# Mutational analysis of a minibinder against a sigma-E family factor

A phenylalanine is the lone aromatic residue in a largely helical site that otherwise mixes leucines and other nonpolar side chains with acidic groups and arginines. The site belongs to an actinomycete RNA polymerase sigma-70 factor of the sigma-E family, and the binder is a 64-residue miniprotein.

Target sequence: MKTDRSSERTERDRQFAGFVAEKRGHMLHTARLLTAGDNHLAEDLVQTALTKLFVSWRAFQQAESPNAYIKRALFNALMDERRRIWRRFERPVAEVPEGPGVATGADADPELARALKELPPRMRAAVVFRFVHDMDVADTAVALGCSAGTVKSQTARALDKLRASLSPSATPLIPQGATR

Starting binder sequence: MIERVDPGYYAVLAREPDGLYSGVFVLTPDGTYLLPESEDARLTLAEARRLAREGVERLKRRRR

Predicted complex (target, then binder):
């Protein structure tokens, strides 16, 4: 008397479909922030993250912080995609998305969006999770796959870079020495 | 939470696990400042926003 594999697959498929219907919009919003408004890449990140969540569905269902787990899947997808881009010098460009426009975070601010684009990806993700999604340090650490101490140092450095980018003379001539 | 208060002035509100805010930073052209009245405080979002606006006004007056 063994478990029916077809029945288990059907149940997982149903649970996953419900998850996608409920969460895809939030995931896309996060992905757009992580990619600094690159809608094509954001869609690719969501698809990659959803595939990974499907493969590891049981682990996700048992996660202590489902929101942080989803954010980590998105962040890992971003890092993986950056490695692919580095390996491939050229990437085919899909048709320009016509969509209803860029869904901005809690505050639509073109200067902030530009400044976020100038951050290194890990620092950008830290700011997005901590201050756009309003996550605490512990959940952000889970999402970034790092320690709480690293979250604190990454956000402090990210805020200094954002300040420089948001200033009226926003040429990033950062004197080196993040710590002295 | 991060939001623009004025051109070149951004408030950054640090959320704690209890849903309140215990730090209000302001990014300015001259530097990043933690508002001292927000240190060790446990603030609602509305209170944190008010402190941020007041802090920006104070910092702008000092710069001239």
């Amino acid at each position: 008397m063994k478990t029916d594999r077809s029945s288990e697959r059907t149940e997982r498929d149903r649970q996953f479909a419900g998850f996608v219907a409920e969460k895809r919009g939030h995931m896309l919003h996060t992905a757009r922030l992580l990619t600094a408004g690159d809608n094509h890449l954001a869609e690719d990140l969501v698809q990659t993250a959803l595939t990974k969540l499907f493969v590891s569905w049981r682990a996700f269902q048992q996660a202590e912080s489902p929101n942080a787990y989803i954010k980590r899947a998105l962040f890992n997808a971003l890092m993986d995609e950056r490695r692919r881009i580095w390996r491939r010098f050229e990437r085919p460009v899909a048709e320009v998305p016509e969509g209803p426009g860029v869904a901005t975070g809690a505050d639509a601010d073109p200067e902030l969006a530009r400044a976020l684009k100038e951050l290194p990806p890990r620092m950008r993700a830290a700011v997005v999770f901590r201050f756009v999604h309003d996550m605490d340090v512990a959940d952000t650490a889970v999402a970034l796959g790092c320690s709480a101490g690293t979250v604190k140092s990454q956000t402090a450095r990210a805020l200094d870079k954002l300040r420089a980018s948001l200033s009226p003379s926003a040429t990033p001539l950062i004197p080196q020495g993040a710590t002295r | 939470m991060i939001e623009r208060v004025d051109p070149g002035y951004y408030a950054v509100l640090a959320r704690e696990p209890d849903g309140l805010y215990s730090g209000v930073f302001v990014l300015t052209p001259d530097g990043t400042y933690l508002l001292p009245e927000s240190e060790d405080a446990r603030l609602t979002l509305a209170e944190a926003r008010r402190l941020a606006r007041e802090g920006v006004e104070r910092l702008k007056r000092r710069r001239r």

All structures and binding changes described here are computational predictions, not experimental observations. Mutations are always in the binder, and each mutant is compared with the parent sequence, meaning the best design up to that point.

## The binder's strands and the target's leucines

In the starting design, binder M1 and I2 form backbone hydrogen bonds with the phenylalanine, target F131. Binder Y10 hydrogen-bonds to target D109 and rests on L166, while binder L27 lies against target L159 and R163. Y10F/L27D replaces the latter pair. It scores far below the parent sequence, and no reliable binding mode emerges. A carboxylate beside L159 is plausibly costly, but its effect cannot be separated from removal of the tyrosine hydroxyl.

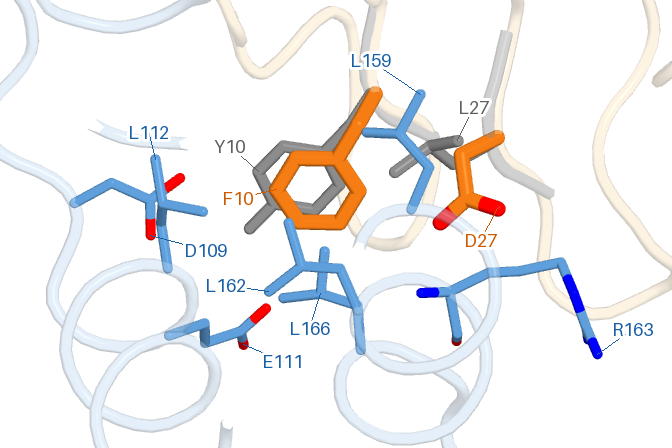
Y10F/L27D is superimposed on the parent pose, with old side chains gray, new ones orange and target residues, including D109, L159, R163 and L166, blue. The close-ups each come from a single predicted structure, whose polar contacts are dashed; some don't hold up in repeat predictions, and the text doesn't count them.

E3L replaces a first-strand glutamate that has no persistent partner on the target. Predicted binding is reduced. The leucine finds no partner either, while binder L27 loses target L159 and binder P29 loses its backbone hydrogen bond to target R163. The effect appears to be indirect.

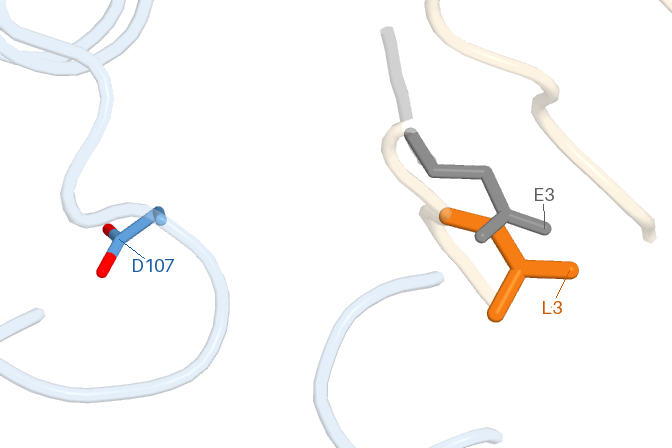
E3L is shown with target D107.

Y21H alters a third-strand tyrosine that both hydrogen-bonds to and leans against target D134. The mutant is predicted to bind more weakly. Histidine keeps the hydrogen bond but not the packing, suggesting that the larger ring contributes useful surface contact.

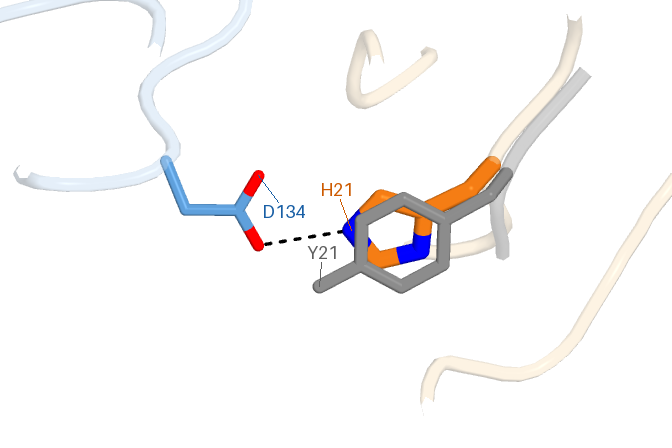
Y21H is shown with target D134.

E16N/G31Y changes second-strand E16, which grazes target D136, and fourth-strand G31, which grazes target R163. Predicted binding is essentially unchanged, and the parent sequence is retained. Both new side chains remain peripheral, which may explain the tolerance, although binder L27 loses contact with target L159.

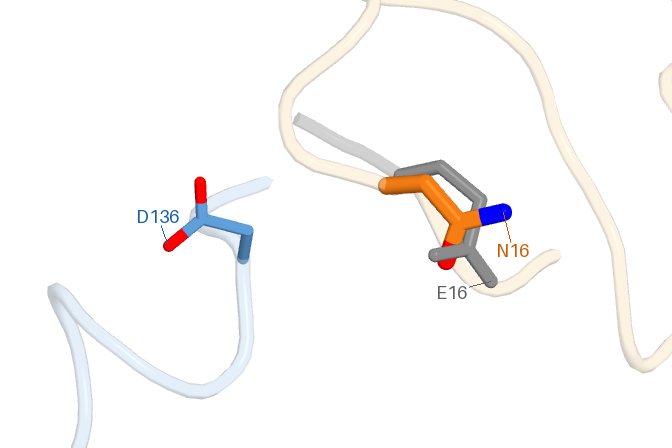
E16N is shown with target D136.

## The second strand and the adjoining surface

Y10I substitutes a branched aliphatic side chain for the ring that contacts target D109 and L166. The mutation is computed to be unfavorable. Isoleucine touches target L112 and L166, and binder R4 gains a salt bridge to target E111, but position 10 no longer engages D109. The new contacts apparently do not compensate.

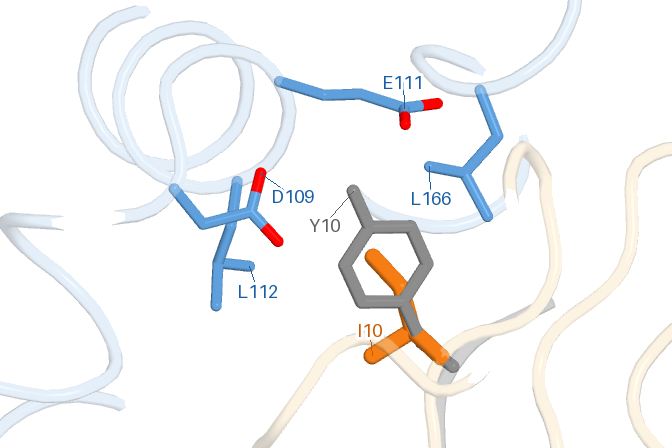
Y10I is shown with target D109, E111, L112 and L166.

V12N/G31A changes the second-strand valine seated against target F131 and L159, along with the glycine near target R163. The result is a large predicted loss, with no dependable placement of the binder. An amide probably pays to shed water against these nonpolar residues without recovering hydrogen bonds, although V12N is not tested alone.

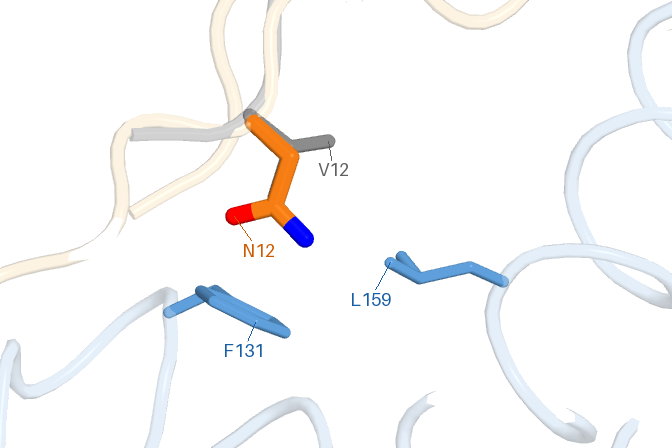
V12N is superimposed on the parent pose beside target F131 and L159.

In A14M/P17K, the original second-strand alanine only brushes target R130 and F131, and the loop proline rests on target D136. The mutant scores above the parent sequence and takes its place. M14 now lies against F131, whereas K17 makes only glancing contact with D136. A flexible methionine reaching the aromatic ring is a reasonable explanation, but either mutation could contribute.

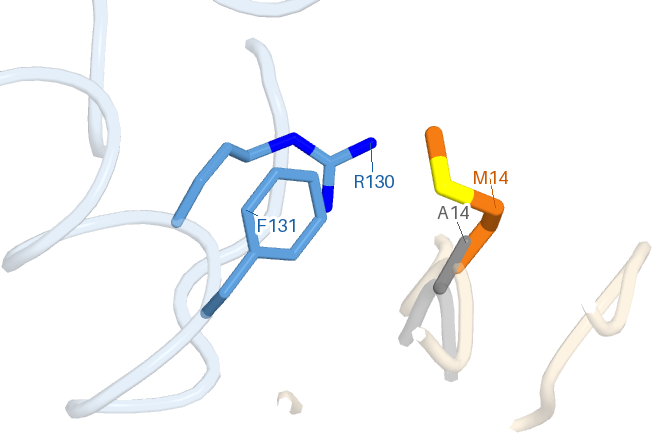
A14M is shown with target R130 and F131.

Y10W/V12A enlarges the ring beside target D109 and L166 and shortens the side chain facing target F131 and L159. Predicted binding is improved, and both mutations are carried forward. W10 spans target D109, E111, L112 and L166, while A12 retains valine's partners. Binder R4 and E16 gain salt bridges to target E111 and R130, respectively, and binder T32 gains a hydrogen bond to target D160. Binder I2 loses its backbone bond to F131, and binder M1 and R15 lose some interactions with target D134. Broader coverage by the indole and the new polar contacts may together outweigh these losses.

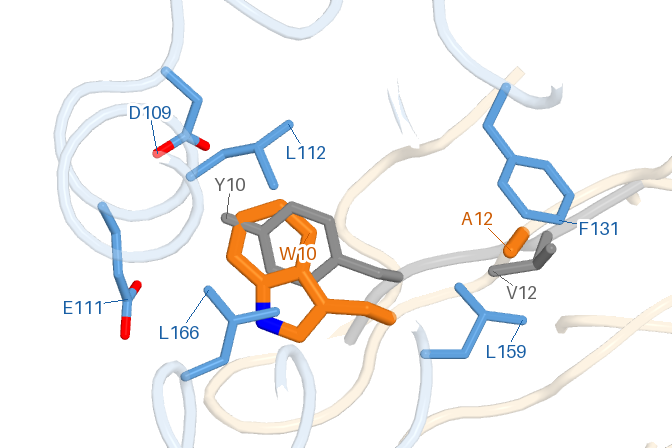
Y10W/V12A is shown with target D109, E111, L112, F131, L159 and L166.

T28S removes a methyl group from a third-strand residue in marginal contact with target R163 and S167. The mutant is predicted to bind more tightly and becomes the parent sequence. Serine only skims R163, so the contacts do not explain the gain.

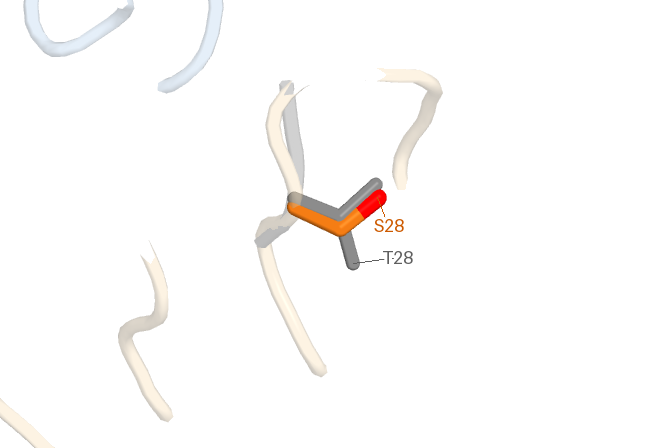
T28S is shown with no target residue close enough to be drawn.

## The charged rim of the site

W10H places a smaller, more polar ring where tryptophan covers target D109, E111, L112 and L166. Predicted binding is sharply reduced. Histidine hydrogen-bonds to D109 and still touches L166, but no longer reaches E111 or L112. The links from binder R4 to target E111 and from binder T32 to target D160 also disappear. Broad coverage seems more valuable here than a hydrogen bond to D109.

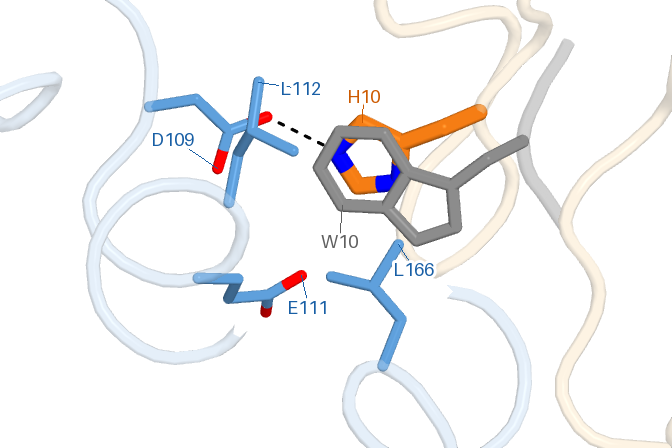
W10H is shown with target D109, E111, L112 and L166.

L13I/E16D combines conservative second-strand changes at L13, which scarcely meets target F131 and D134, and E16, which forms a salt bridge with target R130. The mutant scores far below the parent sequence. I13 remains marginal and D16 has no stable partner, while binder A12 and K17 lose their packing against target L159 and D136, respectively. Aspartate may be too short to reach R130. Since E16N was tolerated before this bridge formed, any such requirement would depend on the background, and L13I may share the cost.

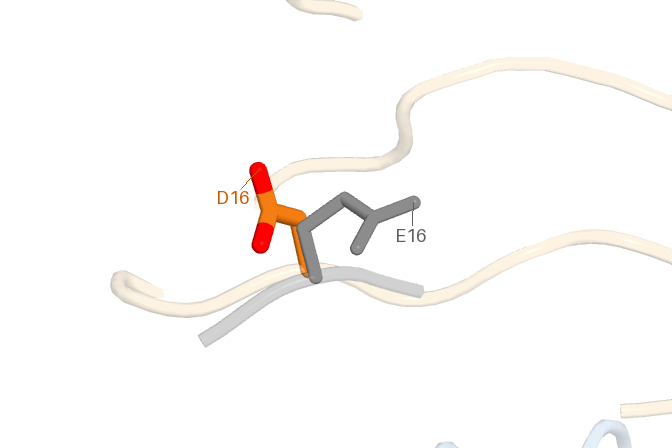
E16D is shown with the parent binder superimposed on the new pose and no target residue close enough to be drawn.

R4M exchanges the first-strand arginine, now paired with target D109 and E111, for a long uncharged side chain. The mutation is computed to be strongly unfavorable, and the binder has no well-defined position. Loss of the positive charge facing this acidic pair is the likely cause.

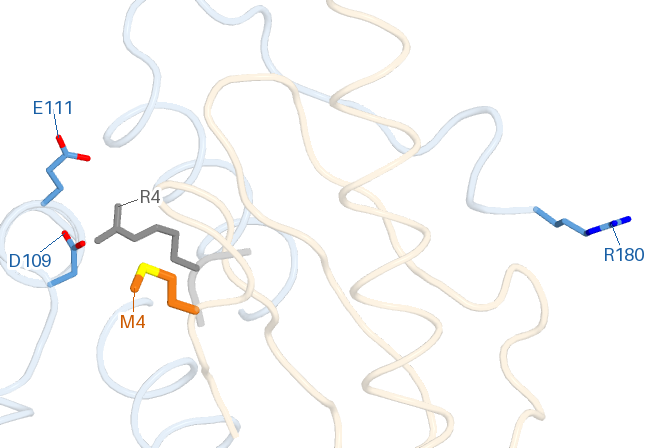
R4M is shown with target D109, E111 and R180.

R15Y/L27E replaces R15, which lies on target D134 and makes a backbone hydrogen bond to target R130, and L27, which in this parent sequence rests on target R163. A large predicted loss follows, and the modelled complex is too uncertain to assign contacts. As with L27D, an acid at position 27 brings no evident benefit despite the nearby arginine, though a second mutation clouds both cases.

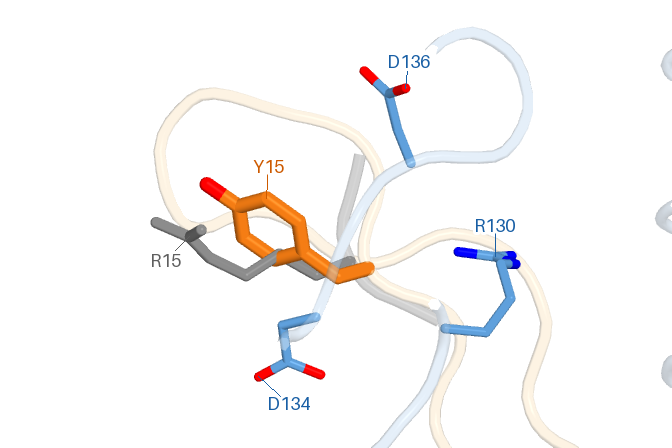
R15Y is shown with target R130, D134 and D136.

## The target's R163 helix and acidic pair

L27I/D30R alters the leucine against target R163 and a loop aspartate at the fringe of that same residue. The mutant is predicted to bind more weakly. I27 contacts target L159 and R163 and makes a backbone hydrogen bond to target S167, while R30 stays peripheral. Binder G8 and P29 also gain contacts with S167, and binder W10 bonds to the backbone of target L166. These additions do not account for the loss, which might reflect repulsion between R30 and R163 or the altered branching at position 27.

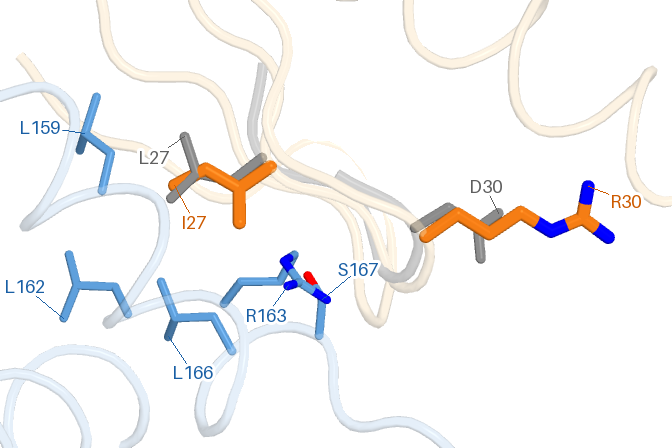
L27I/D30R is shown with target L159, L162, R163, L166 and S167.

W10Y/L27T restores tyrosine where tryptophan spans target D109, E111, L112 and L166, and shortens the side chain against target R163. Predicted binding is greatly reduced, and no trustworthy pose is obtained. A smaller ring and a more polar residue at position 27 may each remove useful packing.

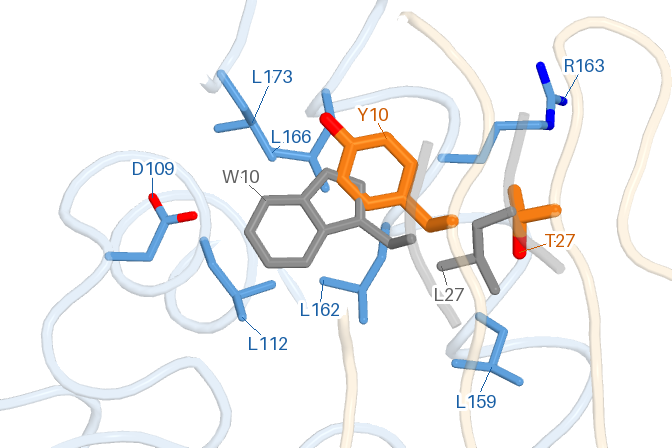
W10Y/L27T is shown with target residues including D109, L112, L159, R163 and L166.

F25D introduces a carboxylate in place of a third-strand ring that sits on target L159. The mutant scores below the parent sequence. D25 forms a salt bridge with target R163 and the binder shifts, gaining contacts with target D134 and E111. However, binder E16, P29 and T32 lose their bonds to target R130, R163 and D160, respectively. The new ion pair appears a poor exchange for nonpolar packing and the original alignment.

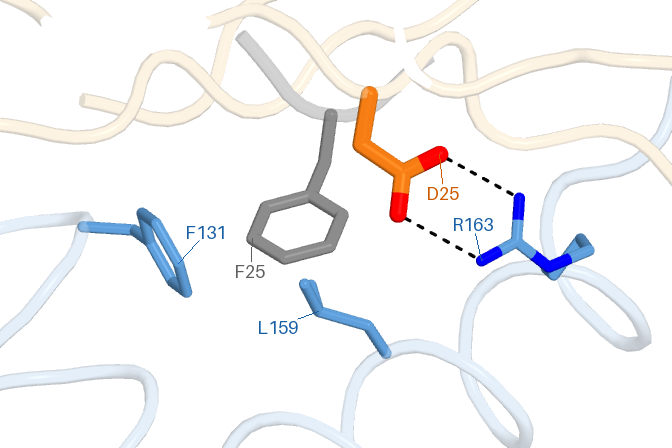
F25D is shown with target F131, L159 and R163.

R4K puts lysine in place of the arginine that bridges target D109 and E111. The mutant scores about level with the parent sequence, which is retained. Lysine keeps the salt bridge to E111 alone. Taken with R4M, this suggests that positive charge matters more than the guanidinium group itself.

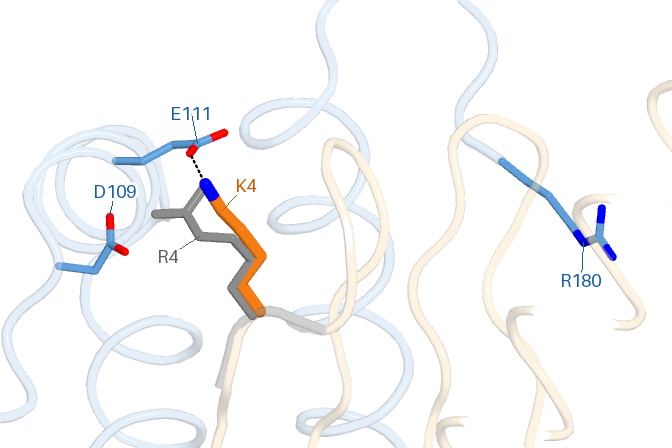
R4K is shown with target D109, E111 and R180.

F25D/D30V again replaces the ring on target L159 and also removes the loop carboxylate that skims target R163. The predicted loss is large. D25 pairs with R163, V30 has no lasting contact, and the shifted binder gains interactions with target D134 while again losing the bonds made by its own E16, P29 and T32. The drop exceeds that of F25D alone, so D30V seems to add a cost in this background, though its contacts do not show why.

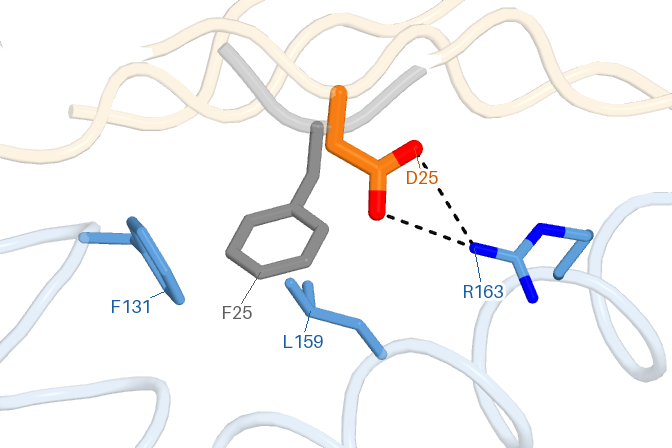
F25D, from the double mutant, is shown with target F131, L159 and R163.

## The complete interface

The best design carries Y10W/V12A/A14M/P17K/T28S. It scores far above the starting design, and its interface is predicted with confidence.

Final binder sequence: MIERVDPGYWAALMREKDGLYSGVFVLSPDGTYLLPESEDARLTLAEARRLAREGVERLKRRRR

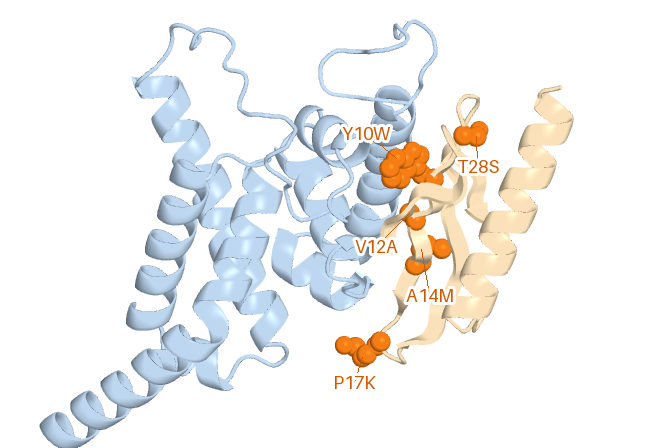
The final complex is shown with the target pale blue, the binder pale orange and side chains that differ from the start as orange spheres.

The predictions favor a nonpolar center on the binder's strands. Binder I2, A12 and M14 surround target F131, which also bonds to the backbone of binder M1. Binder A12 and F25 cover target L159, and binder L27 lies along target R163. Position 10 does best with a large aromatic side chain, tryptophan, that reaches both the target's acidic pair and its L112 and L166.

Around this center, the predictions favor complementary charges with sufficient reach, most clearly arginine or lysine at binder position 4 opposite target E111. The best design also sets binder E16 against target R130, binder K17 against target D136 and D139, and binder T32 against target D160, although these contributions are not isolated. Serine is preferred to threonine at binder position 28 for no evident structural reason.

The changes to avoid in the binder are removal of the charge at position 4, smaller side chains at 10, aspartate at 25 and leucine at 3. Paired mutations also argue, less directly, against polar residues at 12 and 27 and a shorter acid at 16. An added salt bridge or hydrogen bond is not predicted to help when it comes at the expense of the central packing.